The target is a low molecular weight protein arginine phosphatase from Clostridium, or possibly one domain of it.

Target sequence: MKILFVCTGNTCRSCMAEAIFNSMSNRGRITAQSAGILVTSHNKTSKNASLVIKENLNTDISDRLAVQLMPEMIRQADYIFTMTAGLKNSVSSNFPEYKNKIFSLPEFVGESDDVIDPMGGDITVYRKTFAQLKVYIIFLITRLKEDRGIY

The site lies across two helices, one near each end of the chain, and their adjoining loops. The binder is a nanobody.

Starting sequence: QVQLVETGGGLVQAGGSLRLSCAASGSTSSIEDMGWFRQAPGKEREFVATIYWSTGDTYYADSVKGRFTISRDNGKNMVYLQMHSLKPEDTAIYYCAAWSLGGTGDFLLDVYWGQGTQVTVSS

Structure prediction before any mutation:
């Protein structure tokens, strides 16, 4: 099973989501990747995102390059989770044949709030985004276990 | 392996206060974090508050921020939710939850839930 998290730039939200999901899975059968819809060339994980991931997951992704969302990634993924409803609409419009596997993460887990965009904020805003994502990903995994019979 | 028991629910007037408690027992050494969730009639369970064990940091849903406080008893397996300025829309069953990474299946994550305690806020 392949999970794909999508945000705008793949330097903050979706790379946090990827790191959190993979910290909670037995890697090998179930893994997450992440990508952005508008990636700037040579962008890496934001400083504050890498700091929050290191402090919570003891993982260093400071040298990770942002990944541009490509059609093959969408085709290969079993589930695609966008950080916001607006991103869901954008991705679904560009890939209508795959819309049945494209969700906003909050919508899929029954939450109303889009994932907070921490860009332009300090470390405390990034910690709030991380905490929100952790809760949403706990619910995501719970739903995957129930709906797919995965244990 | 982990059992969670909530107490402290009840009927309260709008503007009032309640304090919920959750006791964890069993294999509690593997718990990473604890938190509170709620479910109103006909709605899905929604997040309320969580406390991170490693940093002591707290996170709240926007709907309760400034009114609710999550805390824990250090060295005890207790977590609390202090609720102030209660509103009719806070009426729900409140569930304690605990997260552990001790799972052996496809996921390391295990989530444990309490049975819930009813909070009813009358206008």
């Amino acid at each position: 099973m392949k999970i794909l998290f999508v945000c705008t730039g793949n330097t903050c939200r979706s790379c946090m989501a990827e790191a959190i999901f993979n910290s909670m899975s037995n890697r090998g059968r179930i893994t997450a990747q992440s990508a952005g819809i508008l990636v700037t060339s040579h962008n890496k994980t934001s400083k504050n995102a890498s700091l929050v991931i290191k402090e919570n997951l003891n993982t260093d992704i400071s040298d990770r390059l942002a990944v541009q969302l490509m059609p093959e990634m969408i085709r290969q993924a079993d589930y695609i989770f966008t950080m916001t409803a607006g991103l869901k609409n954008s991705v679904s419009s560009n890939f209508p044949e795959y819309k049945n596997k494209i969700f906003s993460l909050p919508e899929f887990v029954g939450e109303s709030d889009d994932v907070i965009d921490p860009m332009g904020g300090d470390i405390t805003v990034y910690r709030k985004t991380f905490a929100q994502l952790k809760v949403y990903i706990i619910f995501l995994i719970t739903r995957l276990k129930e709906d797919r019979g995965i244990y | 392996q982990v059992q969670l028991v909530e107490t402290g629910g009840g009927l309260v007037q709008a503007g009032g206060s309640l304090r919920l408690s959750c006791a964890a027992s069993g294999s509690t050494s593997s718990i990473e974090d604890m938190g509170w969730f709620r479910q109103a009639p006909g709605k899905e369970r929604e997040f309320v508050a969580t406390i991170y064990w490693s940093t002591g940091d707290t996170y709240y849903a926007d709907s309760v921020k400034g009114r609710f406080t999550i805390s824990r008893d250090n060295g005890k397996n207790m977590v609390y939710l202090q609720m102030h300025s209660l509103k009719p829309e806070d009426t729900a069953i409140y569930y304690c939850a605990a997260w552990s990474l001790g799972g052996t299946g496809d996921f390391l994550l295990d989530v444990y839930w309490g049975q819930g305690t009813q909070v009813t806020v009358s206008s």

Numbering runs sequentially along each chain rather than by an antibody scheme. The binder's CDR3 pairs its backbone with target M24, N26 and Y151 and sets side chains among target F21, I30, I138 and I141. Its framework covers target V135 and F139, while target K134, R143 and K145 offer salt bridges. All structures and binding outcomes here are computed, not measured. Each variant is built on the incumbent, the best design so far, and compared with it.

We begin with Y59L/G105A/F107L. Binder Y59 rests on target A131 and Q132, binder G105 makes a backbone hydrogen bond to target N26, and binder F107 fills a pocket that includes target F21, I30 and I141. If these replacements are introduced, binding is predicted to weaken, so the starting design stays. Binder L59 shifts to target V135 and A105 meets target Y151, but L107 misses target F21, and binder L109 loses its backbone pairing with target M24. An underfilled pocket is plausible, though no single replacement can be blamed.

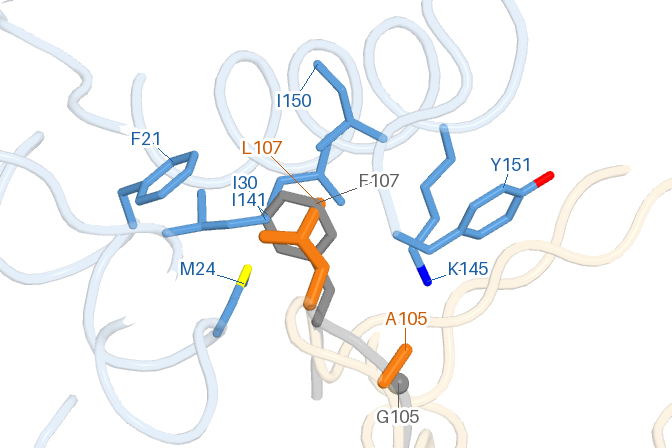
F107L and G105A near target F21, I30, I141 and Y151, with old side chains gray, new ones orange and target residues blue. Here and below, any dashes link polar atoms that lie close in one sampled model; some don't hold up in repeat predictions, and the text doesn't count them.

L101M changes a CDR3 leucine lying against target M24. The computed call is neutral, and it is not kept. Methionine touches the same residue, apparently an even trade between similar nonpolar side chains.

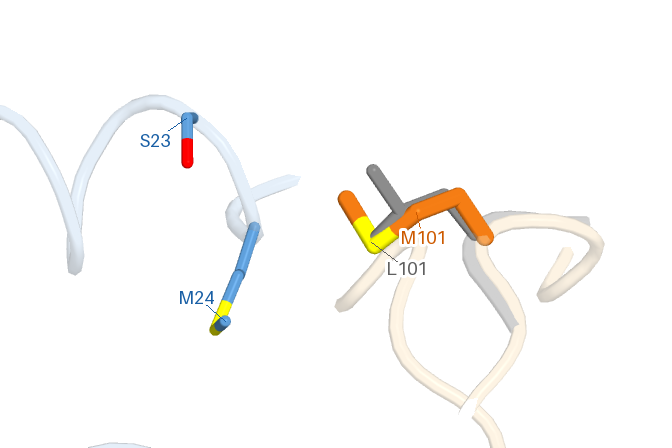
L101M beside target S23 and M24.

G105S/F107E/L108I alters the glycine by target N26, the pocket phenylalanine, and a leucine running along target M24 to N26. Adding these should make binding much weaker, and the variant is dropped. It cannot be placed reliably on the target, so there are no contacts to read. Putting a carboxylate in a hydrophobic pocket is my suspect, but that replacement is not isolated.

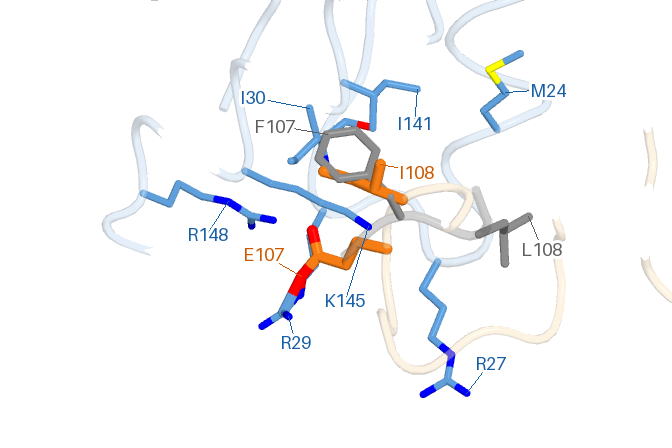
F107E and L108I with target M24, I30, I141 and K145.

D110E lengthens the CDR3 acid that forms a salt bridge with target K145. With it in place, binding is predicted to improve, and this becomes the incumbent. Yet the glutamate only grazes that lysine in this model, and binder F107 loses touch with target L144. The contacts do not explain the gain.

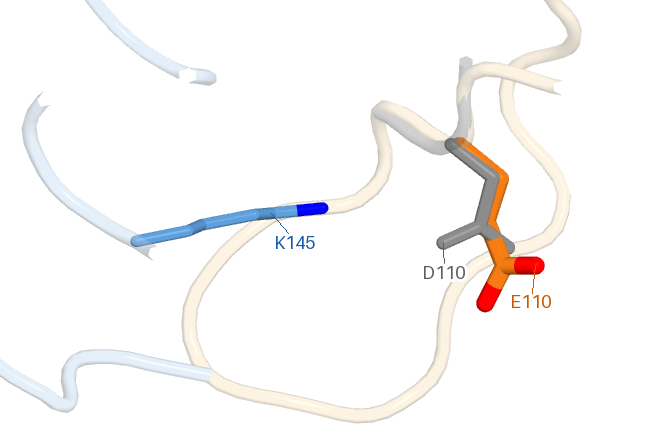
D110E beside target K145.

L101M returns on the D110E background, again replacing the leucine against target M24. The predicted effect is neutral, and the leucine stays. Methionine preserves that contact, while binder F107 loses a backbone bond to target Y151 and binder L108 eases off target M24, at no evident net cost.

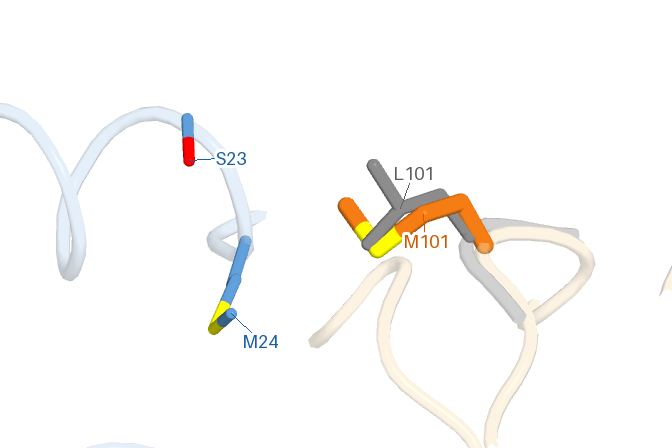
L101M with target S23 and M24.

D33Y removes a CDR1 aspartate salt-bridged to target K134. By the computation it should make binding tighter, and it joins D110E in the incumbent. The ring lies across target K134, V135 and I138, and binder E32 takes over the salt bridge. In the framework, R45 now pairs with target E146, while binder E44 lets go of target R143. A short carboxylate may suit this partly nonpolar spot poorly, especially when a neighbour can supply the charge.

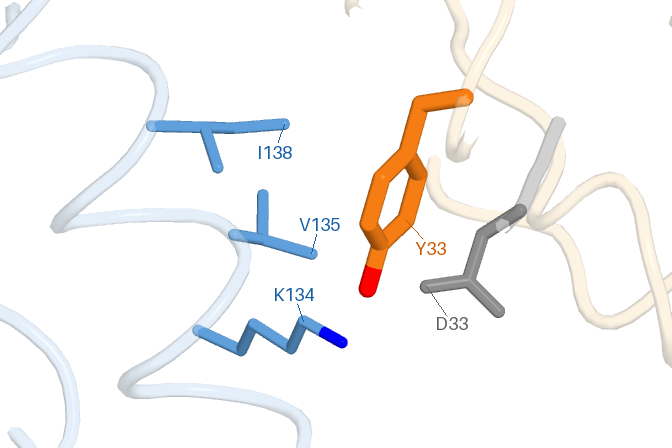
D33Y with target K134, V135 and I138.

L109D replaces a CDR3 leucine nestled among target M24, I138 and I141. If it is introduced, predicted binding weakens sharply, and it is discarded. No trustworthy arrangement of the complex emerges. Presumably aspartate would have to shed its water here while giving up leucine's hydrophobic contact.

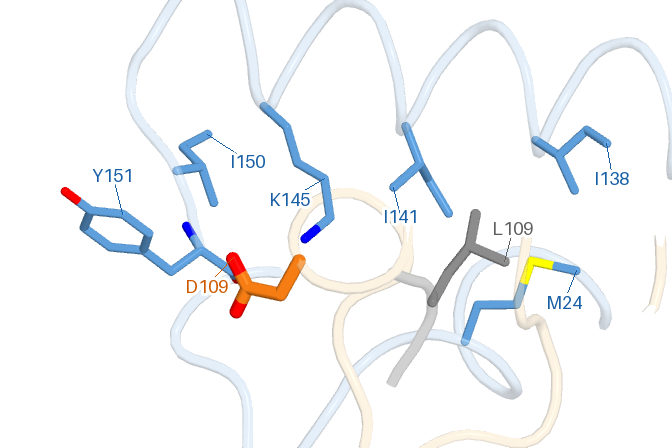
L109D, laid onto the earlier design's pose, among target M24, I138 and I141.

In Y52R/Y59E/G105T, the outgoing Y52 brushes target K134, Y59 now hydrogen-bonds to target E111 and Y136, and G105 bonds to target N26. The computed call is strongly unfavorable, so the incumbent holds. Binder R52 ends up near target K134 and binder E59 near target E111, while the threonine keeps the backbone bond and adds contact with target Y151. Repulsion between like charges is the likely cost, though the contributions cannot be separated.

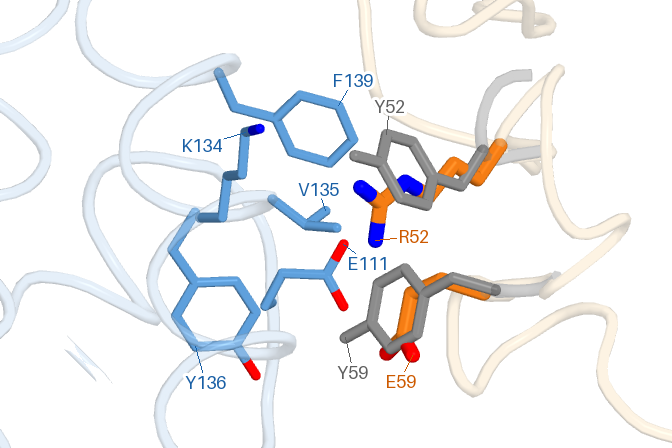
Y59E and Y52R with target E111, K134, V135 and Y136.

L108E changes the leucine that leans on target M24 and N26. Adding it is expected to make binding weaker, and it is not kept. Backbone pairing with target M24 survives, but the packing against that methionine goes, suggesting that a charged side chain is a poor partner for it.

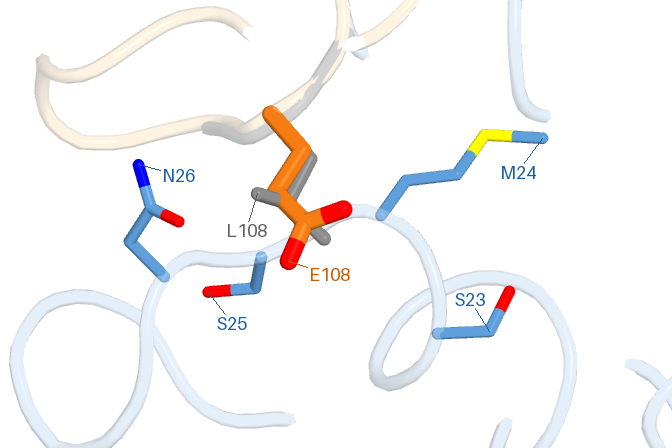
L108E along target S23 to N26.

Y52F/L108M/L109Y changes the tyrosine skimming target K134, that same leucine, and the leucine among target M24, I138 and I141. With these introduced, modelled binding weakens greatly, and the incumbent stands. Binder F52 finds target V135 and M108 retains target M24, but Y109 loses both target isoleucines. Binder E32 and Y33 also disengage from target K134. Tyrosine may be too bulky at 109, although its companions could contribute.

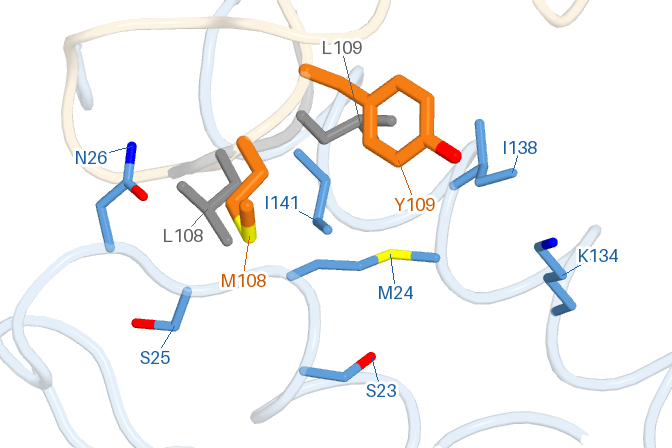
L108M and L109Y with target M24, N26, I138 and I141.

L108Q puts an amide in place of the leucine over target M24 and N26. The prediction is unfavorable, and the variant is set aside. Glutamine keeps the same partners and backbone pairing, so the contacts offer no explanation. Taken with L108E, it suggests a cost for long polar side chains here, charged or not.

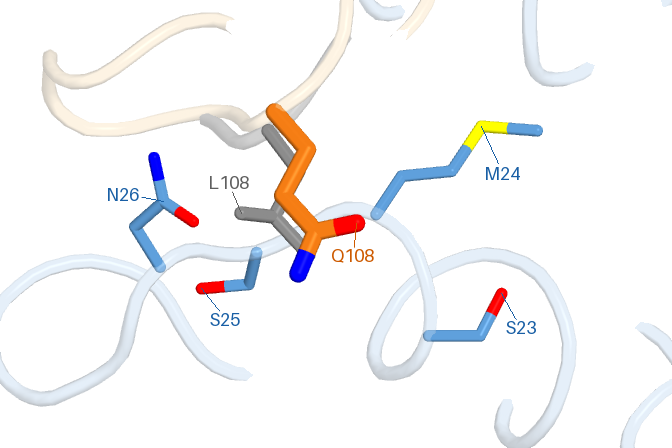
L108Q along target S23 to N26.

D106N neutralizes a CDR3 residue that pairs its backbone with target N26 and Y151 and touches target I30 and I150. This should leave predicted binding about the same, so the aspartate stays. Asparagine trades contact with target I150 for Y151 and keeps the backbone bonds, which probably matter more than the charge.

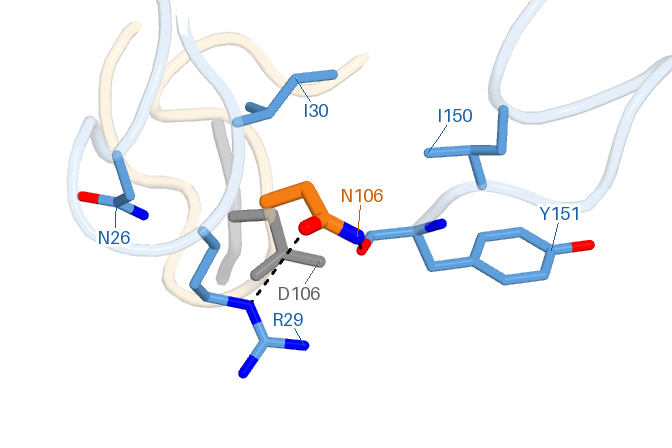
D106N with target N26, I30, I150 and Y151.

L108A trims the leucine against target M24 and N26 to a methyl group. If it is introduced, binding is expected to stay about the same, and the incumbent is unchanged. Alanine still touches target M24 and pairs with its backbone. Bulk seems dispensable here, which points to polarity as the trouble with glutamate and glutamine.

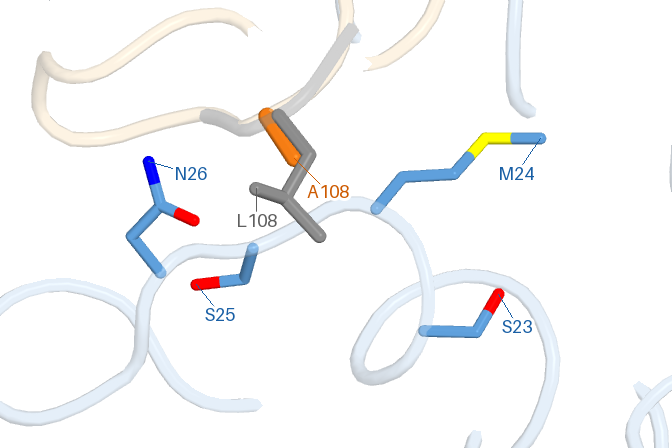
L108A along target S23 to N26.

Y59F removes the hydroxyl from the CDR2 tyrosine that bonds to target E111 and Y136 and covers target V135. The computed call is neutral, and it is not adopted. Only the valine contact remains, while binder K65 gains a salt bridge to target D113. Either the hydrogen bonds are worth little or the new pair compensates.

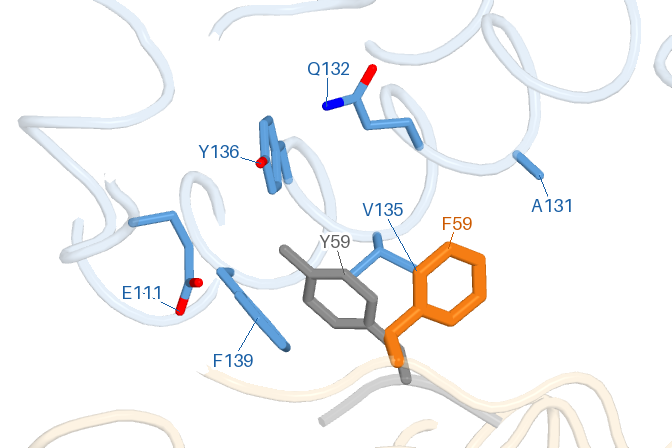
Y59F with target E111, V135 and Y136.

Y59R/L101M/F107M replaces that tyrosine, the leucine now just reaching target M24, and the phenylalanine in the pocket around target F21, I30 and I141. Adding them is predicted to make binding tighter, and all three enter the incumbent. Binder R59 forms a salt bridge with target E111 while holding target V135 and Y136. Binder M101 settles against target M24, and M107 keeps its pocket partners while adding target M24 and S25. Charge pairing and a flexible pocket filler could both help. L101M was neutral alone, but the credit cannot be assigned.

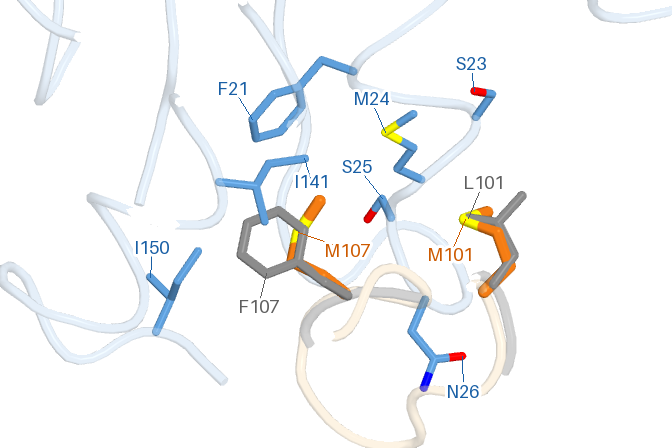
F107M and L101M with target F21, M24, S25 and I141.

Y33R exchanges the ring spanning target K134, V135 and I138 for arginine. With this replacement, computed binding stays about level, and the tyrosine is retained. Arginine makes only glancing contact with target V135 and I138. The earlier gain at binder position 33 may therefore owe more to losing aspartate than to the ring itself.

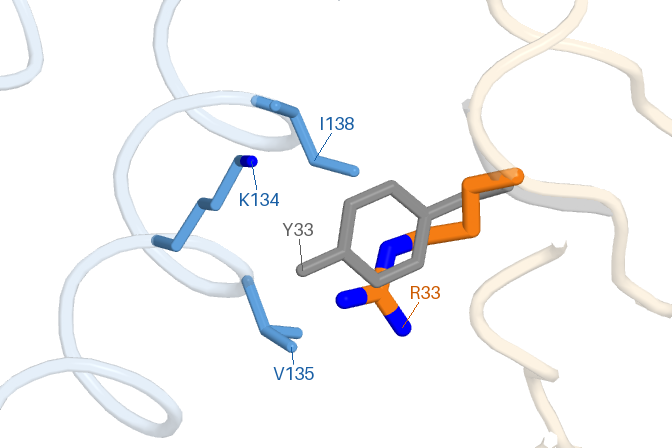
Y33R with target K134, V135 and I138.

L109F makes an aromatic of the leucine among target M24, I138 and I141. The predicted effect is strongly unfavorable, and it is rejected. Phenylalanine reaches the same residues, but binder Y33 comes away from target K134 and V135, and binder R59 loses its hydrogen bond to target Y136. The ring may prop the interface open, consistent with the variant containing L109Y.

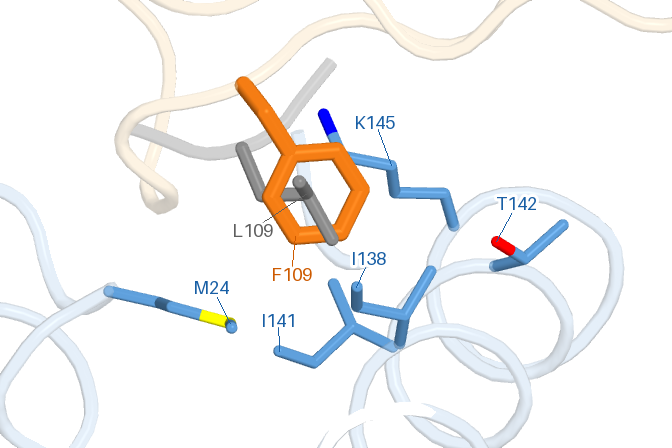
L109F among target M24, I138 and I141.

V111L enlarges a CDR3 valine that sits against target T142. Adding it should make modelled binding much weaker, so the valine stays. Leucine touches the same threonine, and the contacts do not account for the loss. Limited room is one possibility.

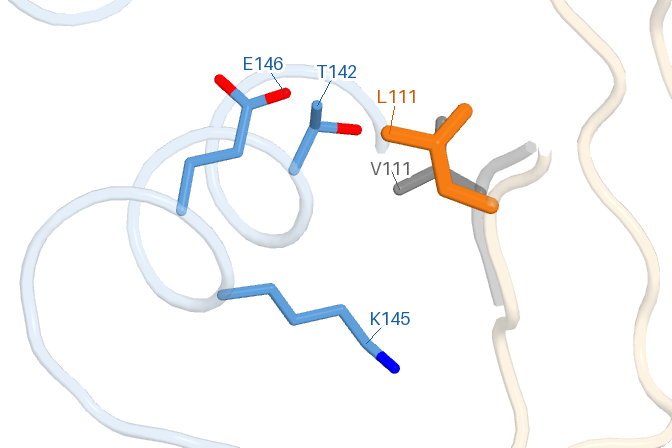
V111L with target T142, K145 and E146.

The best design overall carries D33Y/Y59R/L101M/F107M/D110E. It is predicted to bind far better than the start, and its interface is modelled with confidence.

Final sequence: QVQLVETGGGLVQAGGSLRLSCAASGSTSSIEYMGWFRQAPGKEREFVATIYWSTGDTRYADSVKGRFTISRDNGKNMVYLQMHSLKPEDTAIYYCAAWSMGGTGDMLLEVYWGQGTQVTVSS

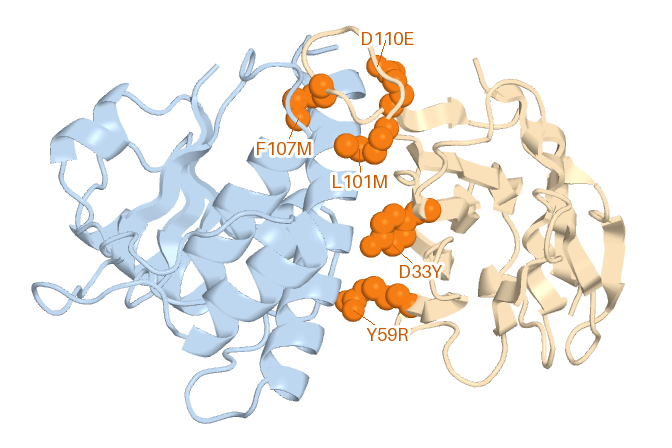
The whole final complex, with the target pale blue, the binder pale orange and side chains that differ from the start as orange spheres.

Against this target, the predictions favor a CDR3 whose positions 106 to 108 pair their backbone with target M24, N26 and Y151, with nonpolar side chains anchored alongside. Binder 107 accommodates methionine or phenylalanine in the pocket by target F21, I30 and I141. Binder 109 prefers leucine among target M24, I138 and I141, and binder 111 prefers valine to leucine against target T142. There is more latitude at binder 101 (leucine or methionine), 106 (aspartate or asparagine) and 108 (leucine or alanine).

Around that core, binder F37, F47 and W99, never varied, cover target F139. The predictions favor glutamate over aspartate at binder 110 by target K145, and tyrosine or arginine over aspartate at binder 33. Arginine at binder 59, facing target E111, belongs to the best combination. They argue against acids or aromatic rings at binder 109, long polar side chains at 108 and extra bulk at 111. Less certainly, since the evidence comes from combined replacements, they also disfavor an acid at binder 107 and like charges facing target E111 and K134.